# Designing a minibinder against a Myroides DUF5606 protein

The target is the DUF5606 domain-containing protein from Myroides.

Target sequence: MSLEKVLAISGKPGLFELIVQTRTGFIAESLVDGKRSTVGLKNNVSLLSEISIYTHEGEIKLFDVFKNIATKENNGEAISHKASDPELVAYFQEVLPNYDSERVYNSDIKKVLNWYNIVQKRGLIQEAFQEAVEESK

Starting binder sequence: DPEVRAVIAELYRLISGFSPISQRFLQELIDEFLDKVRNEGDYTREEFREDAASLIALFRNRLKNRHLNR

This is the structural model for those sequences.
Amino acid sequence: MSLEKVLAISGKPGLFELIVQTRTGFIAESLVDGKRSTVGLKNNVSLLSEISIYTHEGEIKLFDVFKNIATKENNGEAISHKASDPELVAYFQEVLPNYDSERVYNSDIKKVLNWYNIVQKRGLIQEAFQEAVEESK
Amino acid sequence: DPEVRAVIAELYRLISGFSPISQRFLQELIDEFLDKVRNEGDYTREEFREDAASLIALFRNRLKNRHLNR
């Protein structure tokens, strides 16, 4: 399991792994509770690796934002997405100072932070961003 | 088999529009499909067409270049 295989599915909370294609879509497994469900071809499905976030100077990939969070937190957990809106905004401004607050809503910030913590708990942040780091650390 | 080759060509055309990290994952899906085509003796033409259509639809309309939100 690696970060590039992680899916977001519109209308379904959390994040998913594609398990197997089916005739009418695919079976996904939740990274949150491990439950499997059928996803139809009409569902909006996104690879996390292809998602971008608006900034005042263009777009940045979600995984680059994850890398910024990982750097700040030493591959540890981010602030809980259940924190107050002002706390979340201040946190996100530190992580991505030039984000476009007219296009990126507070609910989007909550989503990013929730998603980061889901994949971090699965060890995917460490796997994705651990480059030439001593294992003894 | 011309139908298999046409499907393979379309799948590779579709993944070329994705980032290199996404292409690695999408290549695994293609490889899994090709394994069925090559190695499953009871894999029917109907099953092939359904799997191909599903995979093409997944690549074409659902996995590419989405913005955060909605």
């Amino acid at each position: 399991m690696s970060l590039e295989k992680v899916l977001a599915i519109s209308g379904k909370p959390g994040l998913f792994e594609l398990i197997v294609q089916t005739r009418t879509g695919f079976i996904a497994e939740s990274l949150v509770d491990g439950k499997r469900s059928t996803v139809g071809l009409k569902n909006n499905v996104s690879l996390l690796s292809e998602i971008s976030i608006y900034t005042h100077e263009g777009e940045i990939k979600l995984f680059d934002v994850f890398k910024n969070i990982a750097t700040k937190e030493n591959n540890g957990e981010a602030i809980s997405h259940k924190a107050s809106d002002p706390e979340l905004v201040a946190y996100f401004q530190e992580v991505l100072p030039n984000y476009d607050s007219e296009r990126v809503y507070n609910s989007d910030i909550k989503k990013v932070l929730n998603w980061y913590n889901i994949v971090q708990k699965r060890g995917l942040i460490q796997e994705a961003f651990q480059e030439a780091v001593e294992e003894s650390k | 088999d011309p139908e298999v080759r046409a499907v393979i060509a379309e799948l590779y055309r579709l993944i070329s529009g994705f980032s290199p990290i996404s292409q690695r994952f999408l290549q695994e899906l293609i490889d899994e499909f090709l394994d069925k085509v090559r190695n499953e003796g009871d894999y029917t033409r109907e099953e092939f067409r359904e799997d191909a259509a599903s995979l093409i639809a997944l690549f074409r309309n659902r996995l590419k270049n989405r913005h955060l939100n909605r």

All structures and binding outcomes here are computed predictions, and none has been measured.

## The binder's helices and adjoining loops

The first variant puts threonine in place of binder Leu29, which touches target Leu18, and tryptophan in place of binder Glu50, which lies against target Arg23. It scores below the starting design, which remains the incumbent. The variant cannot be placed reliably on the target, and either edit could be responsible.

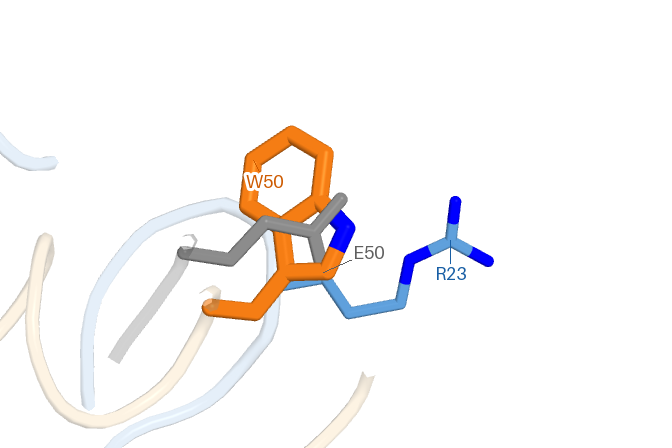
Tryptophan in place of binder Glu50 near target Arg23, with the old side chain gray, the new one orange and the target's residues blue. Throughout, dashed lines are the polar contacts of just the one model drawn; the text goes by what most predictions agree on, which may be fewer bonds.

Asparagine goes in place of binder Phe18, a loop residue resting on target Leu47 and Glu50. This edit is predicted to diminish binding. No dependable pose emerges, but a small polar amide is plausibly a poor substitute for an aromatic ring beside a leucine.

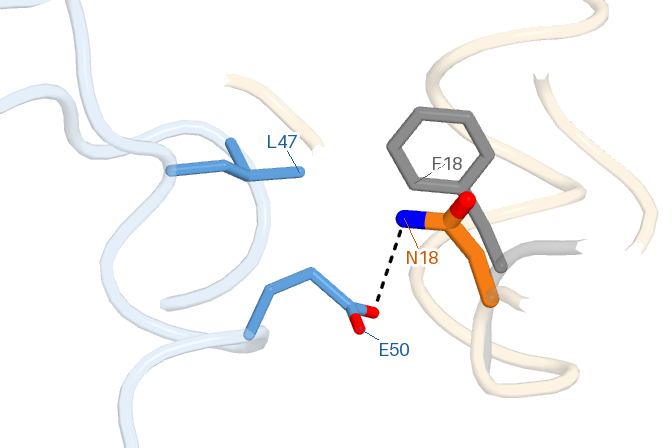
Asparagine in place of binder Phe18, with target Leu47 and Glu50.

Alanine in place of binder Leu63 shortens a helix 3 side chain that meets target Val45 and Leu47. The variant scores about level with the incumbent and is not kept. Its position on the target is uncertain, though the result suggests that the leucine's bulk adds little in this design.

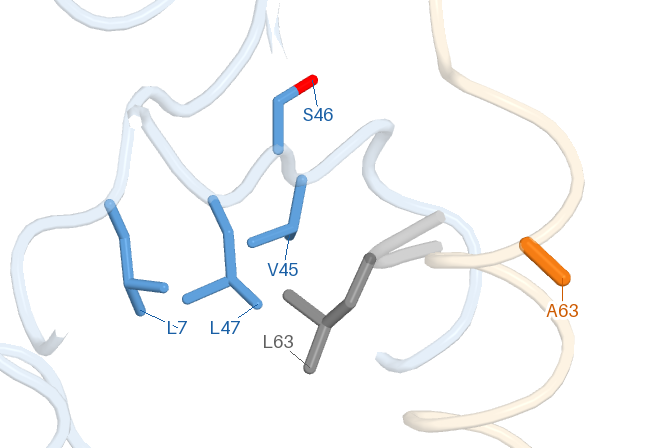
Alanine in place of binder Leu63, laid onto the earlier design's pose, with target Leu7, Val45, Ser46 and Leu47.

The next variant has asparagine in place of binder Glu50, the neighbour of target Arg23, and tyrosine in place of binder Arg66, whose backbone hydrogen-bonds to that of target Ser52. The modelled interaction gets weaker. With paired edits and no trustworthy pose, the cause remains open.

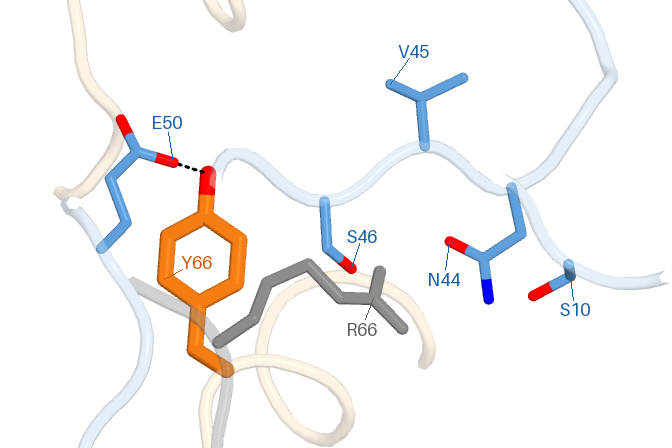
Tyrosine in place of binder Arg66, with target Ser10, Asn44, Val45, Ser46 and Glu50.

Phenylalanine in place of binder Ser19 comes together with arginine in place of binder Leu63. The serine hydrogen-bonds to target Glu50, while the leucine touches target Val45 and Leu47. This variant is predicted to bind worse, so the starting design stays. The new contacts are unresolved; losing a hydroxyl beside a carboxylate could be costly, as could bringing a charge to a nonpolar patch.

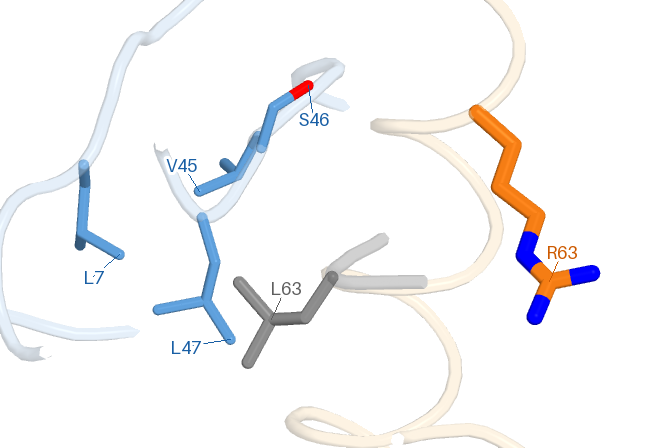
Arginine in place of binder Leu63, laid onto the earlier design's pose, with target Leu7, Val45, Ser46 and Leu47.

## The tail and the helical face

Serine goes in place of binder Asn61, which has no steady target contact, and isoleucine in place of binder Leu68, a tail residue lodged among target Ile51, Ile53, Asp108, Val112 and Trp115. The pair is predicted to boost binding, and both edits enter the incumbent.

Ile68 keeps the leucine's neighbours, adds contact and a backbone hydrogen bond with target Lys111, and pairs its backbone with that of target Ser52. Ser61 only grazes target Asn43 and Val45. Elsewhere, binder His67 gains a hydrogen bond to target Tyr54, while binder Arg62 loses its hold on target Leu41, Lys42 and Asn43. Beta-branched isoleucine favors an extended backbone and may help the tail lie along the target's strand, but neither edit is tested alone.

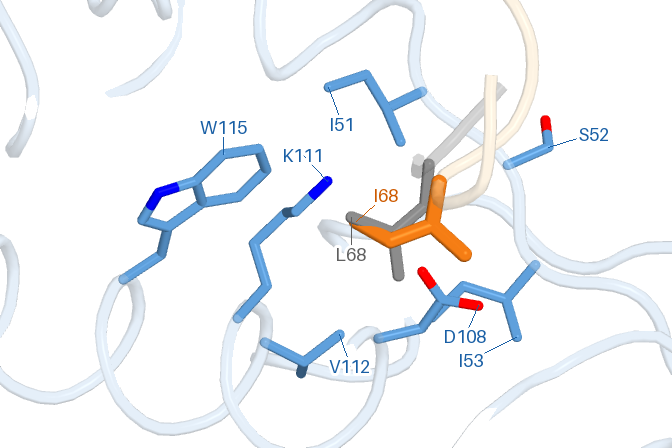
Isoleucine in place of binder Leu68, with target Ile51, Ser52, Ile53, Asp108, Lys111, Val112 and Trp115.

Valine in place of binder Ser54 alters a helix 3 residue that hydrogen-bonds to the backbone of target Thr22 and Gly25. The variant scores far above the incumbent and replaces it. Val54 nestles against target Gln21, Thr24, Gly25 and Leu41. Binder Asp51 gains a backbone hydrogen bond to target Gln21 and a salt bridge with target Arg23, although binder Lys36 now brings a like charge near that arginine. A compact nonpolar group probably fills this site better than a hydroxyl does.

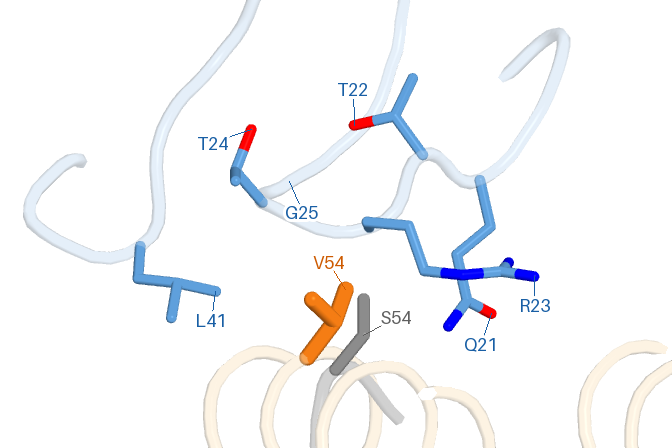
Valine in place of binder Ser54, with target Gln21 through Gly25 and Leu41.

On helix 2, methionine goes in place of binder Phe25, which leans on target Lys5 and Leu47. The edit is predicted to be harmful and is dropped. Met25 keeps both partners and also reaches target Leu18, so the contacts alone do not explain the loss. A rigid ring may suit this surface better than a flexible chain.

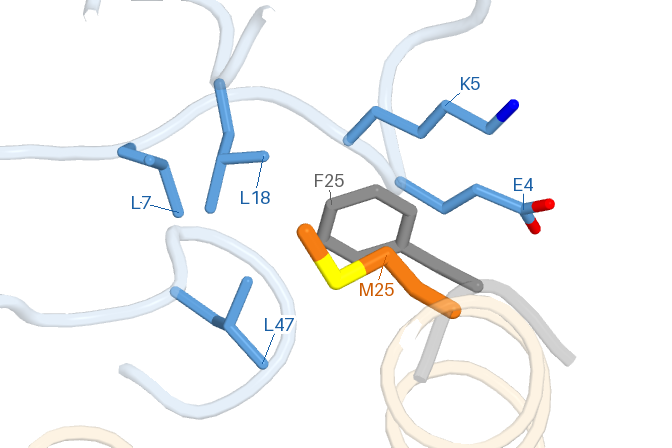
Methionine in place of binder Phe25, with target Glu4, Lys5, Leu7, Leu18 and Leu47.

In the tail, phenylalanine in place of binder His67 accompanies aspartate in place of binder Arg70. The histidine touches target Ser52 and Tyr54 and hydrogen-bonds to target Tyr54 and Glu59; the arginine also bonds to that tyrosine. Predicted binding is about unchanged, and the incumbent stays. Phe67 lies against target Ser52, Tyr54 and Glu59, while Asp70 just brushes target Lys111. The lost hydrogen bonds may be worth little, or ring packing may compensate for them.

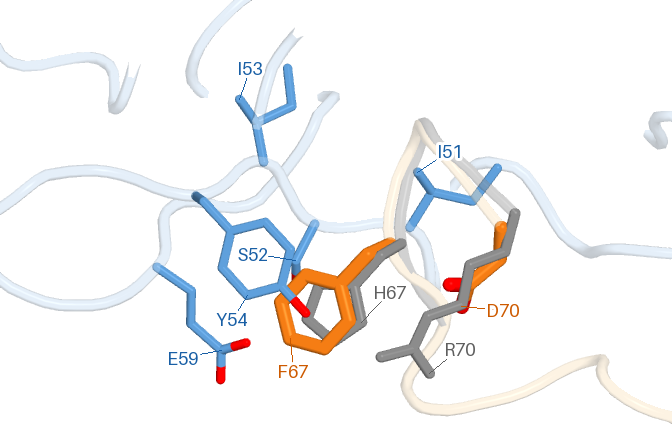
Phenylalanine in place of binder His67 and aspartate in place of binder Arg70, with target Ile51 through Tyr54 and Glu59.

Isoleucine goes in place of binder Leu55, a helix 3 residue in marginal contact with target Gln21. The variant scores below the incumbent. Ile55 makes the same faint contact, leaving the result unexplained at the interface; perhaps beta branching fits poorly at this point in the helix.

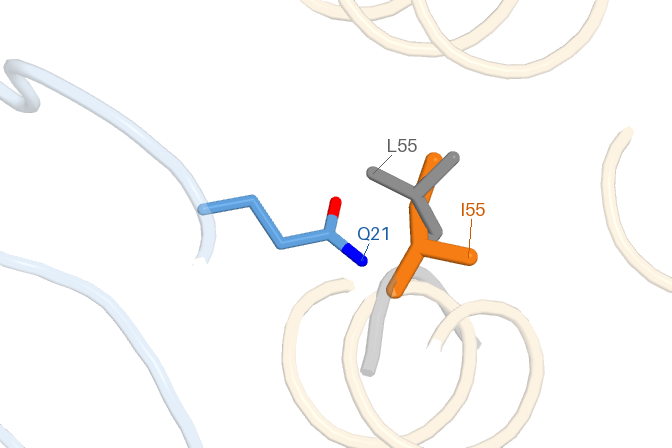
Isoleucine in place of binder Leu55, with target Gln21.

## Helix 2 and its surroundings

One variant combines arginine in place of binder Ser22 with tryptophan in place of binder Asn69. The serine sits against target Glu50 and hydrogen-bonds to it and to target Ser49, while the asparagine bonds to the backbone of target Arg103. The modelled interaction gets much weaker, and neither edit is kept. No reliable arrangement of the complex is found. Both edits put bulky groups where small polar ones made hydrogen bonds, so either could disturb the fit.

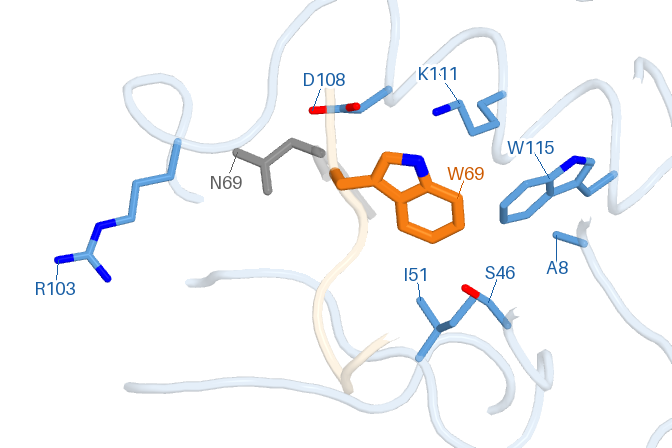
Tryptophan in place of binder Asn69, with target residues including Arg103, Asp108, Lys111 and Trp115.

Methionine in place of binder Ser22 now changes that partner of target Ser49 and Glu50 alone. The variant is predicted to bind far worse than the incumbent. Met22 touches target Leu47, the serine's hydrogen bonds vanish, and the binder shifts. Binder Phe18 leaves target Glu50, binder Phe25 trades target Lys5 and Leu47 for target Phe26, and binder Ile21 and Leu29 reach target Leu47 and Leu41, respectively. Both variants at position 22 are consistent with a need for a small hydrogen-bonding side chain.

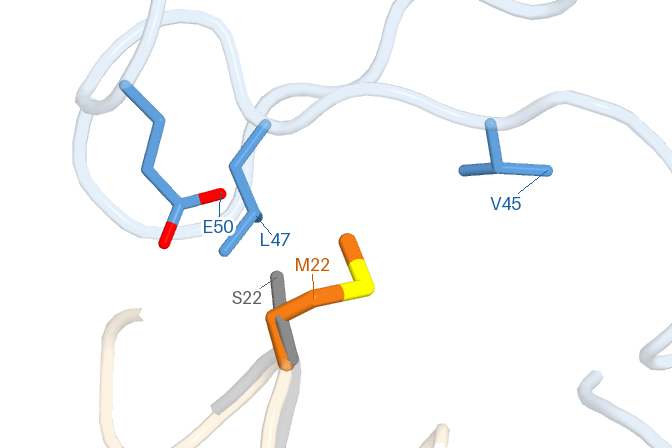
Methionine in place of binder Ser22, with the old binder laid onto the new pose beside target Val45, Leu47 and Glu50.

Leucine goes in place of binder Ile21, which contacts target Glu4. The edit is predicted to be harmless but brings no clear gain and is not carried forward. Leu21 meets the same glutamate, suggesting that either branching pattern serves here.

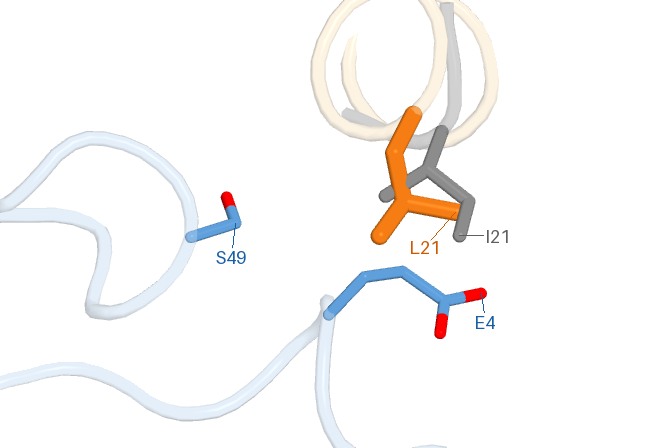
Leucine in place of binder Ile21, with target Glu4 and Ser49.

Tryptophan in place of binder Lys36 is paired with tyrosine in place of binder Glu50. The lysine holds its positive charge near target Arg23, and the glutamate rests against that arginine. Together the edits are predicted to diminish binding, and the incumbent stands.

Trp36 contacts target Gln21 and Thr22, and Tyr50 contacts target Thr24 and Leu41. Binder Glu32 reaches target Val20, and binder Asp42 forms a salt bridge with target Arg23. Binder Asp51, however, gives up its links to target Gln21 and Arg23 and bonds to the backbone of target Gly25. This rearrangement may cost more than the rings contribute, though their separate effects are unknown.

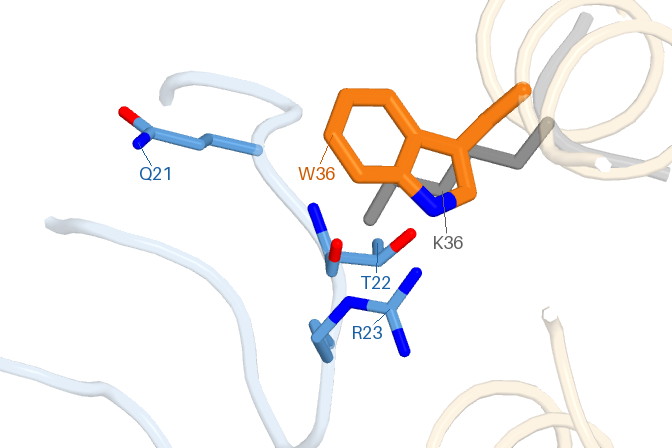
Tryptophan in place of binder Lys36, with the old binder laid onto the new pose beside target Gln21, Thr22 and Arg23.

## Where helix 3 meets the tail

Tyrosine goes in place of binder His67, which touches target Ser52 and hydrogen-bonds to target Tyr54 and Glu59. The variant scores about the same as the incumbent and is set aside. Tyr67 lies against all these residues but keeps only the hydrogen bond to Glu59, and binder Ala57 loses contact with target Leu41. As with phenylalanine, another flat ring seems an adequate substitute.

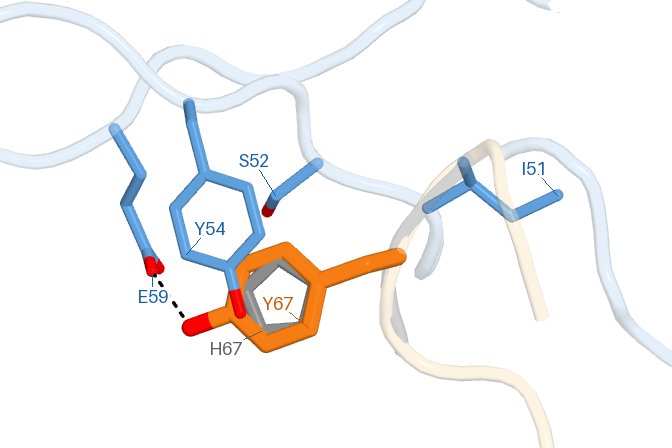
Tyrosine in place of binder His67, with target Ile51, Ser52, Tyr54 and Glu59.

Isoleucine in place of binder Arg62 changes a residue that by now only skims target Val45. The modelled interaction gets much stronger, and this variant becomes the incumbent. Ile62 settles against target Leu47 and Glu50, and binder Arg66 also gains contact with that glutamate, while binder Asn65 loses a hydrogen bond to target Ser46. The likely benefit is that a compact hydrophobic group covers the target's leucine, where a long charged chain was doing little.

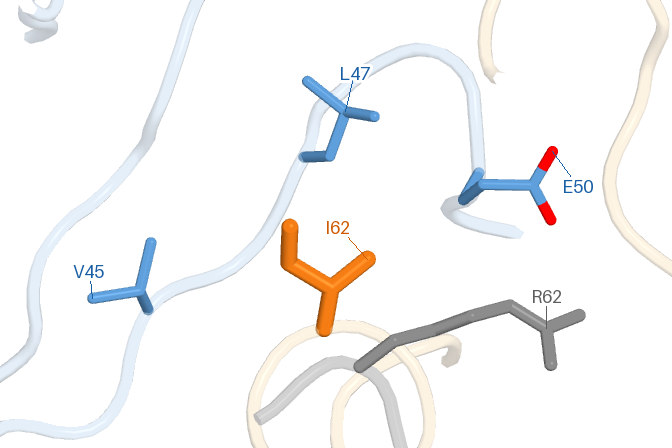
Isoleucine in place of binder Arg62, with target Val45, Leu47 and Glu50.

Arginine goes in place of binder Lys64, which has no consistent partner on the target. The edit is predicted to be harmless, and the incumbent is retained. Arg64 makes only glancing contact with target Asn44, probably too peripheral to matter.

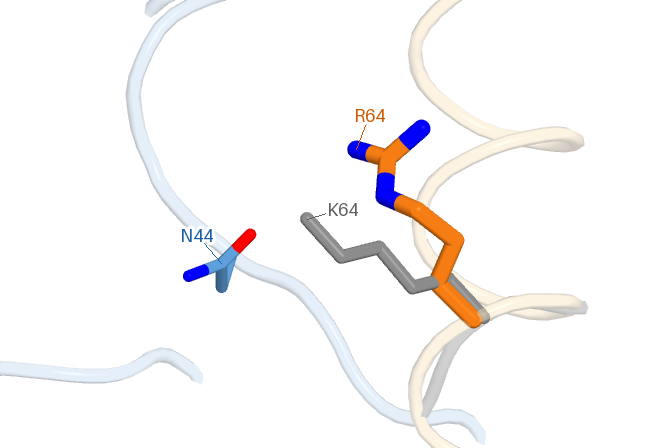
Arginine in place of binder Lys64, with target Asn44.

Tyrosine in place of binder His67 is tried again, now with Ile62 present. Here the histidine touches target Ser52, Tyr54 and Glu59 and hydrogen-bonds to the glutamate. Predicted binding hardly moves, so histidine stays. Tyr67 reproduces those contacts, while binder Arg66 comes near the like charge of target Lys61. The two rings again appear interchangeable.

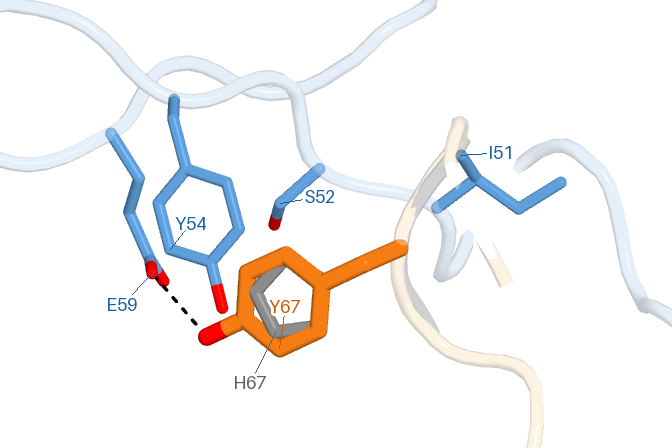
Tyrosine in place of binder His67, beside target Ile51, Ser52, Tyr54 and Glu59.

## The interface as a whole

The best design carries valine in place of Ser54, serine in place of Asn61, isoleucine in place of Arg62 and isoleucine in place of Leu68. It is predicted to bind far better than the starting design, and its interface is modelled with confidence.

Final binder sequence: DPEVRAVIAELYRLISGFSPISQRFLQELIDEFLDKVRNEGDYTREEFREDAAVLIALFRSILKNRHINR

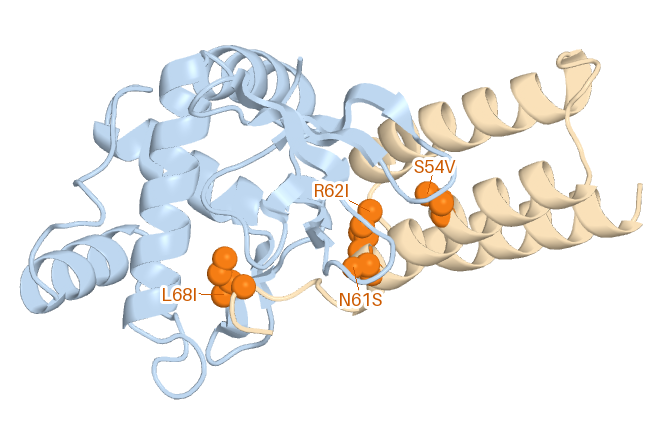
The final complex, with the target pale blue, the binder pale orange and the side chains that differ from the start as orange spheres.

The predictions favor compact hydrophobic side chains on binder helix 3: valine at 54, between the target's Gln21 to Gly25 segment and Leu41, and isoleucine at 62, against target Leu47 and Glu50. Each is supported by a single edit. They also favor binder Ile68 in the pocket lined by target Ile51, Ile53, Val112 and Trp115, with the tail's backbone paired to target Ser52. That evidence is shared with binder Ser61, which in the final design hydrogen-bonds to the backbone of target Val45.

Elsewhere on the binder, the predictions favor keeping the small polar Ser22 beside target Ser49 and Glu50, aromatic rings at 18 and 25, and leucine at 55. Position 67 accepts each ring tried, and 21 and 64 tolerate conservative swaps. The clearest thing to avoid is a long side chain at binder position 22. Replacing binder Glu50 beside target Arg23 also calls for caution: every variant that does so is predicted to bind worse, although each carries a second edit.